User: A loop tryptophan stands out among the alanines and glycines of this site on a class I SAM-dependent methyltransferase from Tateyamaria.

The target is MPAEPLGIRWAAIDPARIWSGVTHWFPPPPARVLDVGAGTGRDAAWFASLGYDVDCVEPDRSLWPDGAAWGQDALPDLEGVTGPYDLITICAVWHLVPEPAWRAAFARLGDLASSEGRLILSLRCPPIRDAGQVIATAAAAGWHPAHHQRRASVQPGNRDAGVMWDWCVFSRVAQGHGPRKLAVT

The starting minibinder is MRYTRQEVINIVGLSLIRKGYVKILEKKDGKYYAIDKKGKRHQIPKYLFKVLKKNFPDLLEVRED

Predicted structure:
């Protein structure tokens, strides 16, 4: 897919709509977030506005905002980042990770997570038609499943193309799964 | 490569401004807009309007009803 430069159409997409089904699982701010596949920084700027410190990795430098020094890094290795992270987000990226690398990716993410860290993925369907395989692989690597929901894309072009997203939430700790209470305030 | 939340805001916000995608911020009838350097009006999310207004008051004109 050709890289889209930073532009106002990018800025018009509201992350609150994209993330609305999973914001309950965000840790209370302040917290440290790793944004895997940060692209132009759309979501990172939104996380920052919510009170999070965000480290960004994006292998495609053509997507970086002007003047950014994102980590030029990718799954499964993520060699240039150092944890711990309270939240790791992998939005619209997992379908680019070959299946043989999934176990290594989840293991590396586990090393990067804080003891109560949470991991949130969005899985593009197609090509990932069975989120169950991803979820099972995560569980085998020590990530406890907390939530899964399939949703239509918020972007009209993707919706017209029939793209669906499987949103998956995992935690390092088996207890304490559930919406965070700080969302009430 | 480790950034604070303010550094992320500065990087992303300044990139939008320097590229001419946001010259004027506008709030009208409960909706939020950016007007680019060519005068074209684009609806933007509330959070982005607030962040840009707060952090770049010397670089942007703000119009609110």
């Amino acid at each position: 897919m050709p890289a889209e430069p930073l532009g106002i159409r990018w800025a018009a997409i509201d992350p609150a709509r994209i993330w609305s089904g999973v914001t309950h699982w965000f840790p209370p701010p302040p917290a440290r977030v790793l944004d895997v596949g940060a692209g132009t920084g759309r979501d990172a700027a939104w996380f920052a506005s919510l009170g999070y410190d965000v480290d960004c990795v994006e292998p495609d430098r053509s997507l970086w905002p002007d003047g950014a020094a994102w980590g030029q890094d990718a799954l499964p290795d993520l060699e240039g980042v150092t944890g711990p992270y309270d939240l790791i987000t992998i939005c619209a990226v997992w379908h680019l990770v070959p299946e043989p690398a999934w176990r290594a990716a989840f293991a590396r993410l586990g090393d990067l997570a804080s003891s109560e860290g949470r991991l949130i993925l969005s899985l593009r369907c197609p090509p990932i038609r069975d989120a169950g395989q991803v979820i099972a692989t995560a569980a085998a690597a020590g990530w406890h499943p907390a939530h899964h929901q399939r949703r239509a894309s918020v972007q009209p072009g993707n919706r017209d193309a029939g793209v669906m997203w499987d949103w998956c939430v995992f935690s390092r700790v088996a207890q304490g799964h559930g919406p965070r209470k700080l969302a009430v305030t | 490569m480790r950034y604070t939340r303010q550094e992320v805001i500065n990087i992303v916000g300044l990139s939008l401004i320097r590229k001419g995608y946001v010259k004027i911020l506008e709030k009208k009838d409960g909706k939020y807009y950016a007007i680019d350097k060519k005068g074209k009006r684009h609806q933007i999310p509330k959070y982005l309007f607030k962040v840009l207004k707060k952090n770049f008051p010397d670089l942007l004109e703000v119009r609110e009803d």

How do they fit together?

Model: The binder's opening loop runs beside target D55 and toward that tryptophan, W70. Its first helix lies across target G41, A44, A45 and A48, and its second reaches target P15 and W46. All structures and outcomes here are computed, not measured, with each predicted complex judged at its interface. Every mutant carries swaps in the binder and is compared with the template, the best design so far.

User: What happens with R5E, I11V, L16M and A34M?

Model: The mutant comes out far behind in the prediction, with no reliable placement. R5, on the first helix, forms a salt bridge with target D53, so glutamate could bring repulsion, though any of the swaps may contribute.

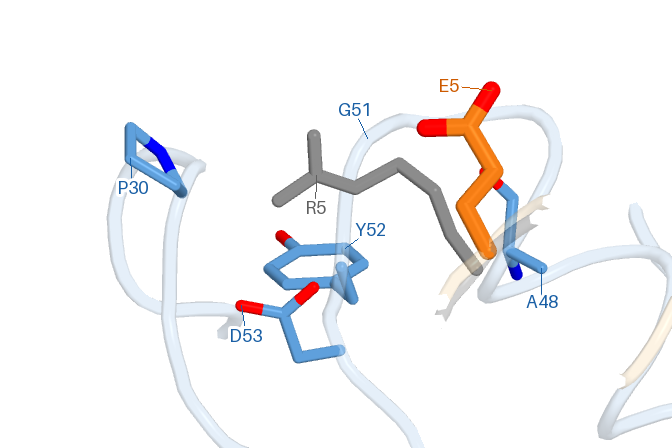
R5E near target A48, G51 and D53, with the old side chain gray, the new one orange and target residues blue. Dashes in these pictures mark polar contacts in a single prediction; a bond that most other predictions lack is treated as absent in the text.

User: And Y3F with S15G?

Model: The calculation rates it level with the template, which stays. F3 keeps its backbone hydrogen bond to target D55 and touches target W70, but loses the bond to target A69. G15 gives up target P65 and D66. Neither lost hydrogen bond seems essential here.

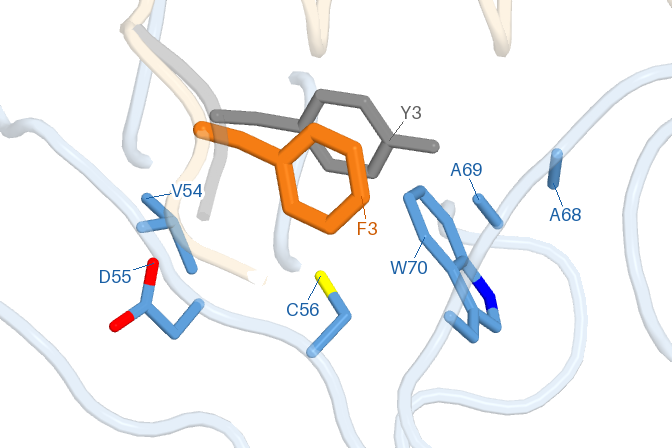
Y3F beside target D55, A69 and W70.

User: How about L16F and Y47M?

Model: It is far inferior by the score, and its position is uncertain. In the template, L16 touches target L6, W10 and A11, while Y47 rests against target P15 and W46. Methionine may miss the flat ring contact, or phenylalanine may crowd its neighbors.

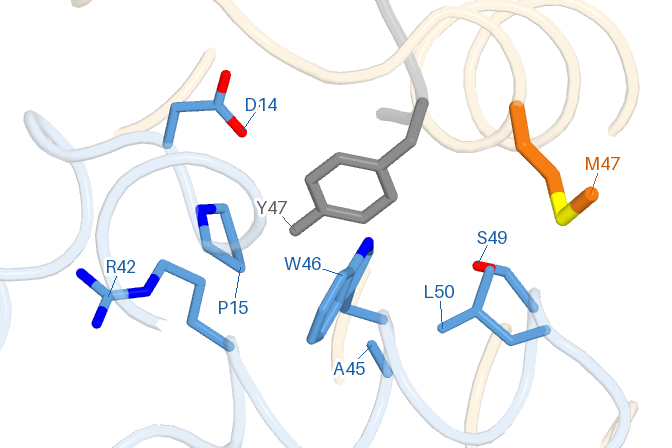
Y47M near target P15 and W46.

User: What do R2P, Y3F, L16D and Y21K do?

Model: The calculation strongly disfavors them and finds no dependable arrangement. Proline cannot reproduce R2's salt bridge with target D55, and the swaps at 16 and 21 put charges where side chains touched nonpolar target L6. Either could be costly.

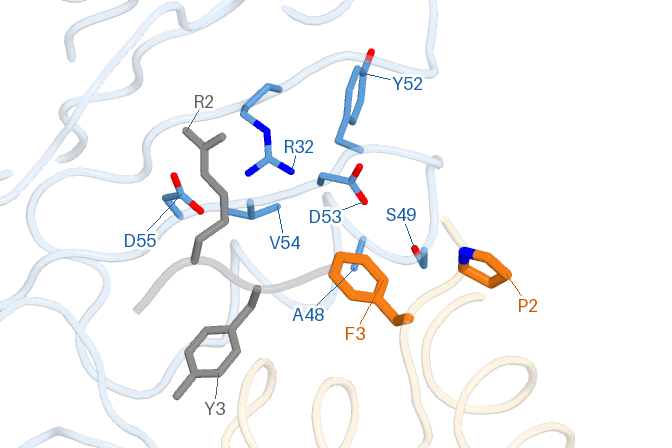
Y3F and R2P near target R32 and D55, with the mutant laid onto the earlier design's pose.

User: Take R5A, H42L, Q43E and Y47K.

Model: This mutant falls far behind in the prediction, without a trustworthy fit. It removes the arginine that pairs with target D53 and the ring against target W46, and alters the strand beside target I8. These effects cannot be separated.

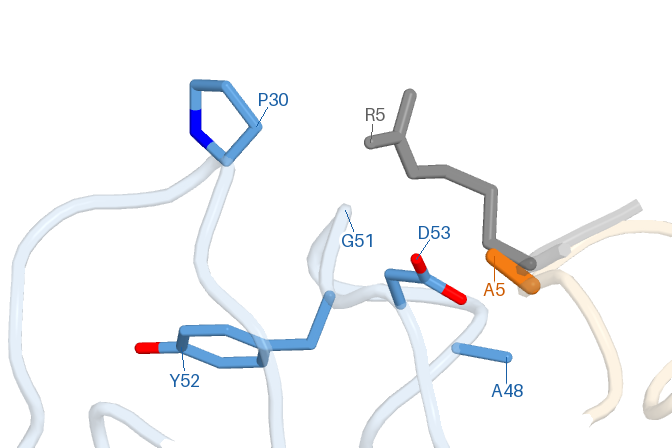
R5A near target G51 and D53.

User: And R5A, V8I, H42L and Y47A?

Model: By the score it is much inferior, and its docking is unresolved. V8 sits against target A44 and A48, where isoleucine needs extra room, while the alanines strip away much of the contact surface at 5 and 47.

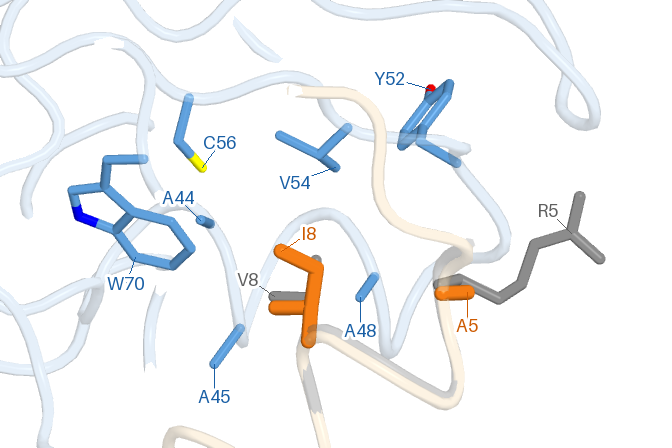
V8I and R5A near target A44 and A48.

User: What about I11V with K50E?

Model: The pair is favored by the calculation and becomes the template. On the first helix, I11 touched target P65 and A68; the shorter valine meets target G67, A68 and W70, perhaps settling better against that loop. Y21 loses its hydrogen bond to target L6. Position 50 has no lasting contact either way, but may still contribute.

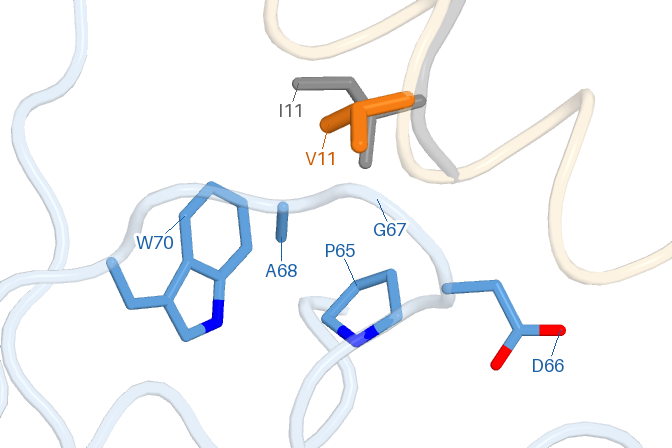
I11V beside target P65, G67, A68 and W70.

User: How does Y3F with V12L fare?

Model: It comes out far behind in the prediction, with no convincing placement. V12 nestles among target W10, G41, A45 and W70. Since Y3F was tolerated in an earlier mutant, crowding by leucine is the likelier cause.

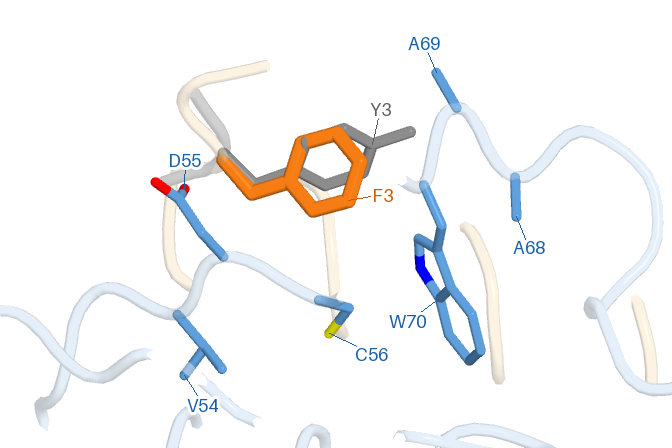
Y3F near target D55, A69 and W70.

User: And S15K with Y47R?

Model: These are heavily disfavored by the calculation, and the binder's location is unclear. S15 fits against target P65 and hydrogen-bonds to the target's D66 backbone. A long lysine may not fit there, and arginine may poorly replace the ring beside target W46.

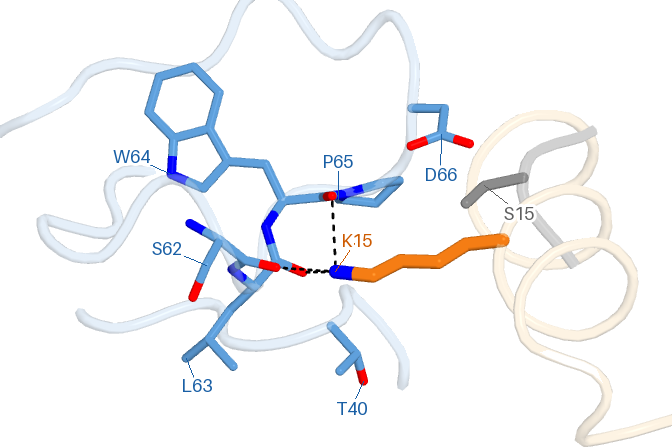
S15K near target P65 and D66.

User: What of R5S with S15K?

Model: The score marks it as far inferior, with no settled orientation. Serine cannot keep the salt bridge to target D53. Both mutants carrying K15 fare badly, which casts suspicion on it without isolating it.

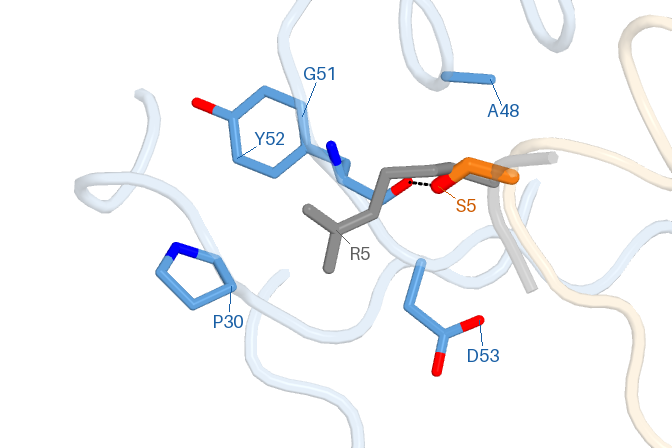
R5S near target G51 and D53.

User: What does S15G with Y47W give?

Model: It comes out far ahead in the prediction, so both swaps enter the template. W47 keeps tyrosine's contacts with target P15 and W46, reaches target A45 and hydrogen-bonds to target D14. G15 loses serine's contacts. S15G brought no gain alongside Y3F, so the broader ring, with its NH donor, probably drives the improvement.

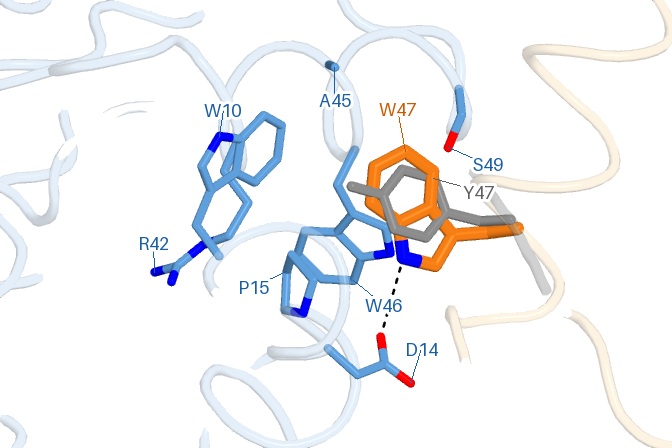
Y47W among target D14, P15, A45 and W46.

User: How about R5A, V8E, V12I and Y21K?

Model: The calculation disfavors this set by a wide margin and cannot place it reliably. V8E puts a charge where valine met target A44 and A48, and V12I adds bulk by target G41. Both are plausible liabilities among several changes.

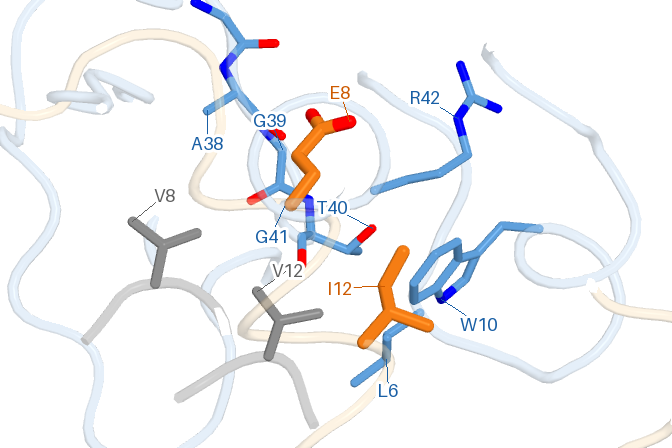
V12I and V8E near target W10, G41 and R42, with the mutant laid onto the earlier design's pose.

User: And V12F with A34R?

Model: That mutant is far inferior by the score. F12 keeps target G41 and A45 but trades target W10 and W70 for T40 and R42. R34, on a strand by target I8, gains a salt bridge to target E4, yet binder D36 now lies near that same negative charge and W47 loses its bond to target D14. The larger side chains may shift the whole binder.

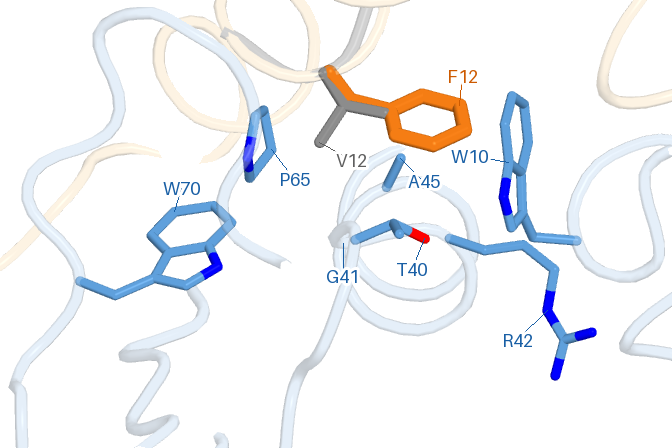
V12F among target T40, G41, R42 and A45.

User: What about R5D, V8W, I9L and V12A?

Model: They land far behind in the prediction, with no credible fit. This remodels the helix face over target A44, A45 and A48. Tryptophan may be too large, alanine too small, and aspartate repelled by target D53.

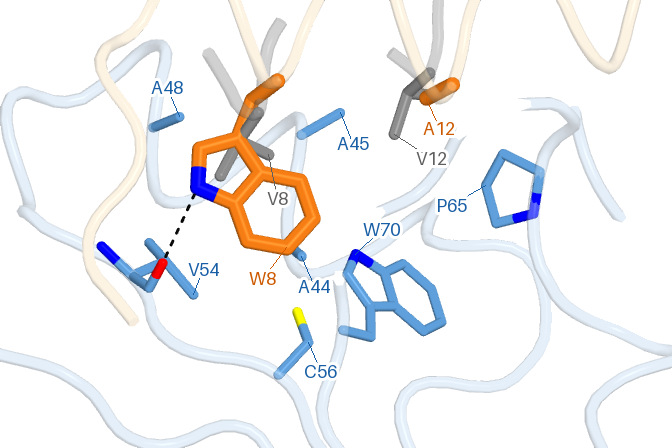
V8W and V12A near target A44, A45 and A48.

User: Take L14K, G15S, Y21E and K40V.

Model: The mutant is superior by the score, and all these swaps are carried forward. S15 regains target P65 and D66, including the hydrogen bond. In the loop, E21 gives up tyrosine's contacts with target L6 and G7, while L16 picks up G7. Positions 14 and 40 make no persistent contact. Restored serine could explain the gain, but is not tested alone.

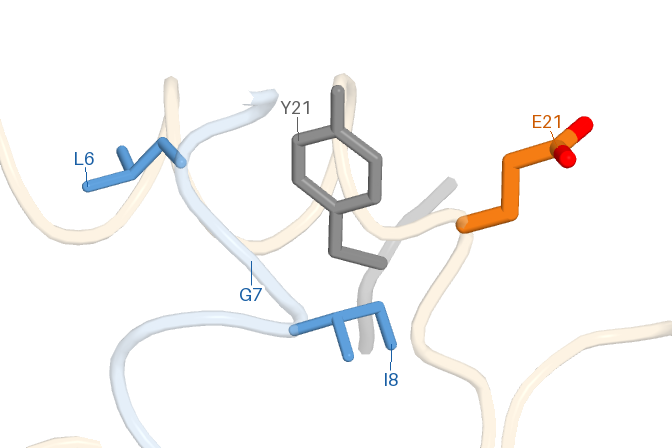
Y21E near target L6, G7 and I8.

User: And L16F with K19R?

Model: The prediction shows essentially a tie, so the template stays. F16 leaves target L6, keeps G7 and reaches I8, W10 and A11. R19 preserves lysine's salt bridge to target D66 and hydrogen bond to the target's W64 backbone. The extra contact brings no evident benefit, but this template accommodates phenylalanine.

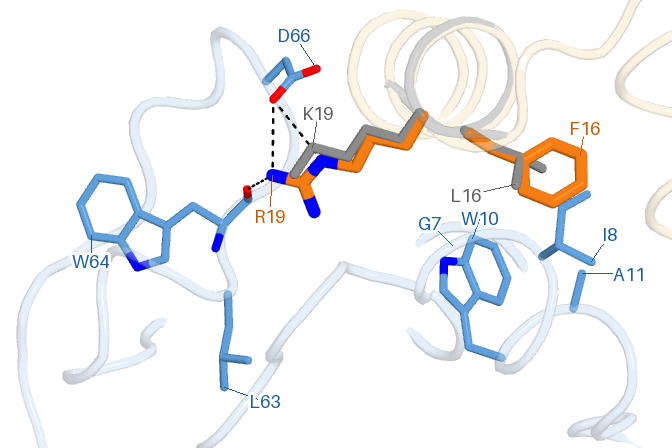
L16F and K19R near target W10, A11, W64 and D66.

User: What happens with R2S and R5A?

Model: The calculation favors neither mutant nor template, and nothing is adopted. A5 loses the salt bridge to target D53 but keeps its backbone bond there and its contact with target A48. S2 replaces a like-charge encounter with target R32 by a hydrogen bond, and Y3 gains a backbone bond to target V54. These gains may offset the loss, so R5 is not indispensable here.

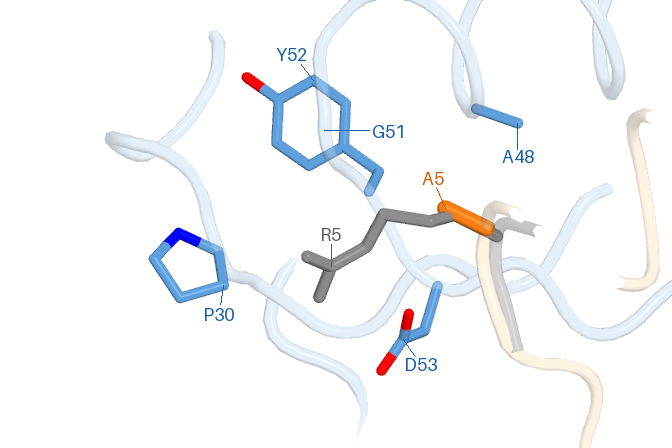
R5A beside target A48, G51 and D53.

User: How does R5Y with R18N fare?

Model: It is strongly disfavored by the calculation. Y5 keeps target A48, G51 and the backbone bond to D53, but not the salt bridge. N18, on the same helix, loses arginine's salt bridge to target D66, and V11 and S15 lose some contact with that loop. Since A5 was tolerated alongside S2, the cost may lie in losing R18, in tyrosine's bulk, or in losing both charge pairs together.

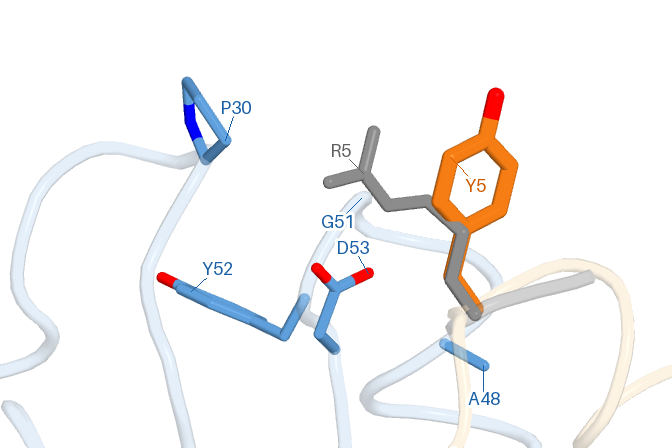
R5Y beside target A48, G51 and D53.

User: Which design is best overall?

Model: The template carrying I11V, L14K, Y21E, K40V, Y47W and K50E, with serine back at 15. It comes out far ahead of the start in the prediction, with a confidently modelled interface.

Its sequence is MRYTRQEVINVVGKSLIRKGEVKILEKKDGKYYAIDKKGVRHQIPKWLFEVLKKNFPDLLEVRED

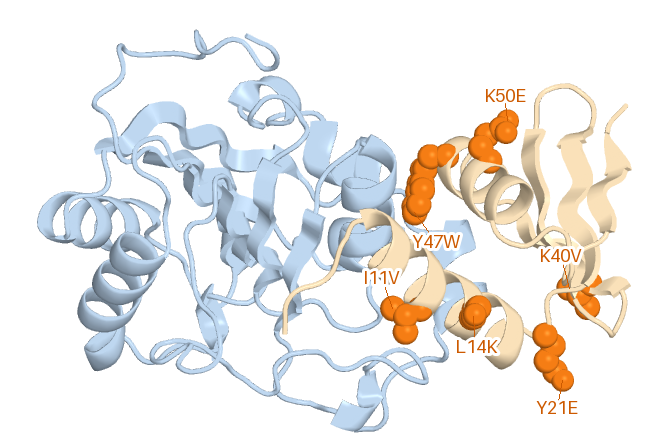
The whole final complex, with the target pale blue, the binder pale orange and side chains that differ from the start as orange spheres.

User: What does this target want from a binder?

Model: The predictions favor compact nonpolar side chains on the first helix: V8 and I9 by target A48, V11 by target G67 and A68, and V12 between target G41, A45 and W70. They favor tryptophan at 47, against target P15 and W46 and hydrogen-bonded to target D14.

Around that core, the best design pairs positive R18 and K19 with target D66, fits a small serine at 15, and makes backbone bonds from positions 3 and 5 to target D55 and D53. Arginine suits 5, though alanine passes alongside S2, and 16 accepts leucine or, alongside R19, phenylalanine.

The calculations suggest avoiding extra bulk at 8 and 12, lysine at 15, acids at 5, 8 or 16, and nonaromatic residues at 47. Those swaps always came with others, so each warning is an inference.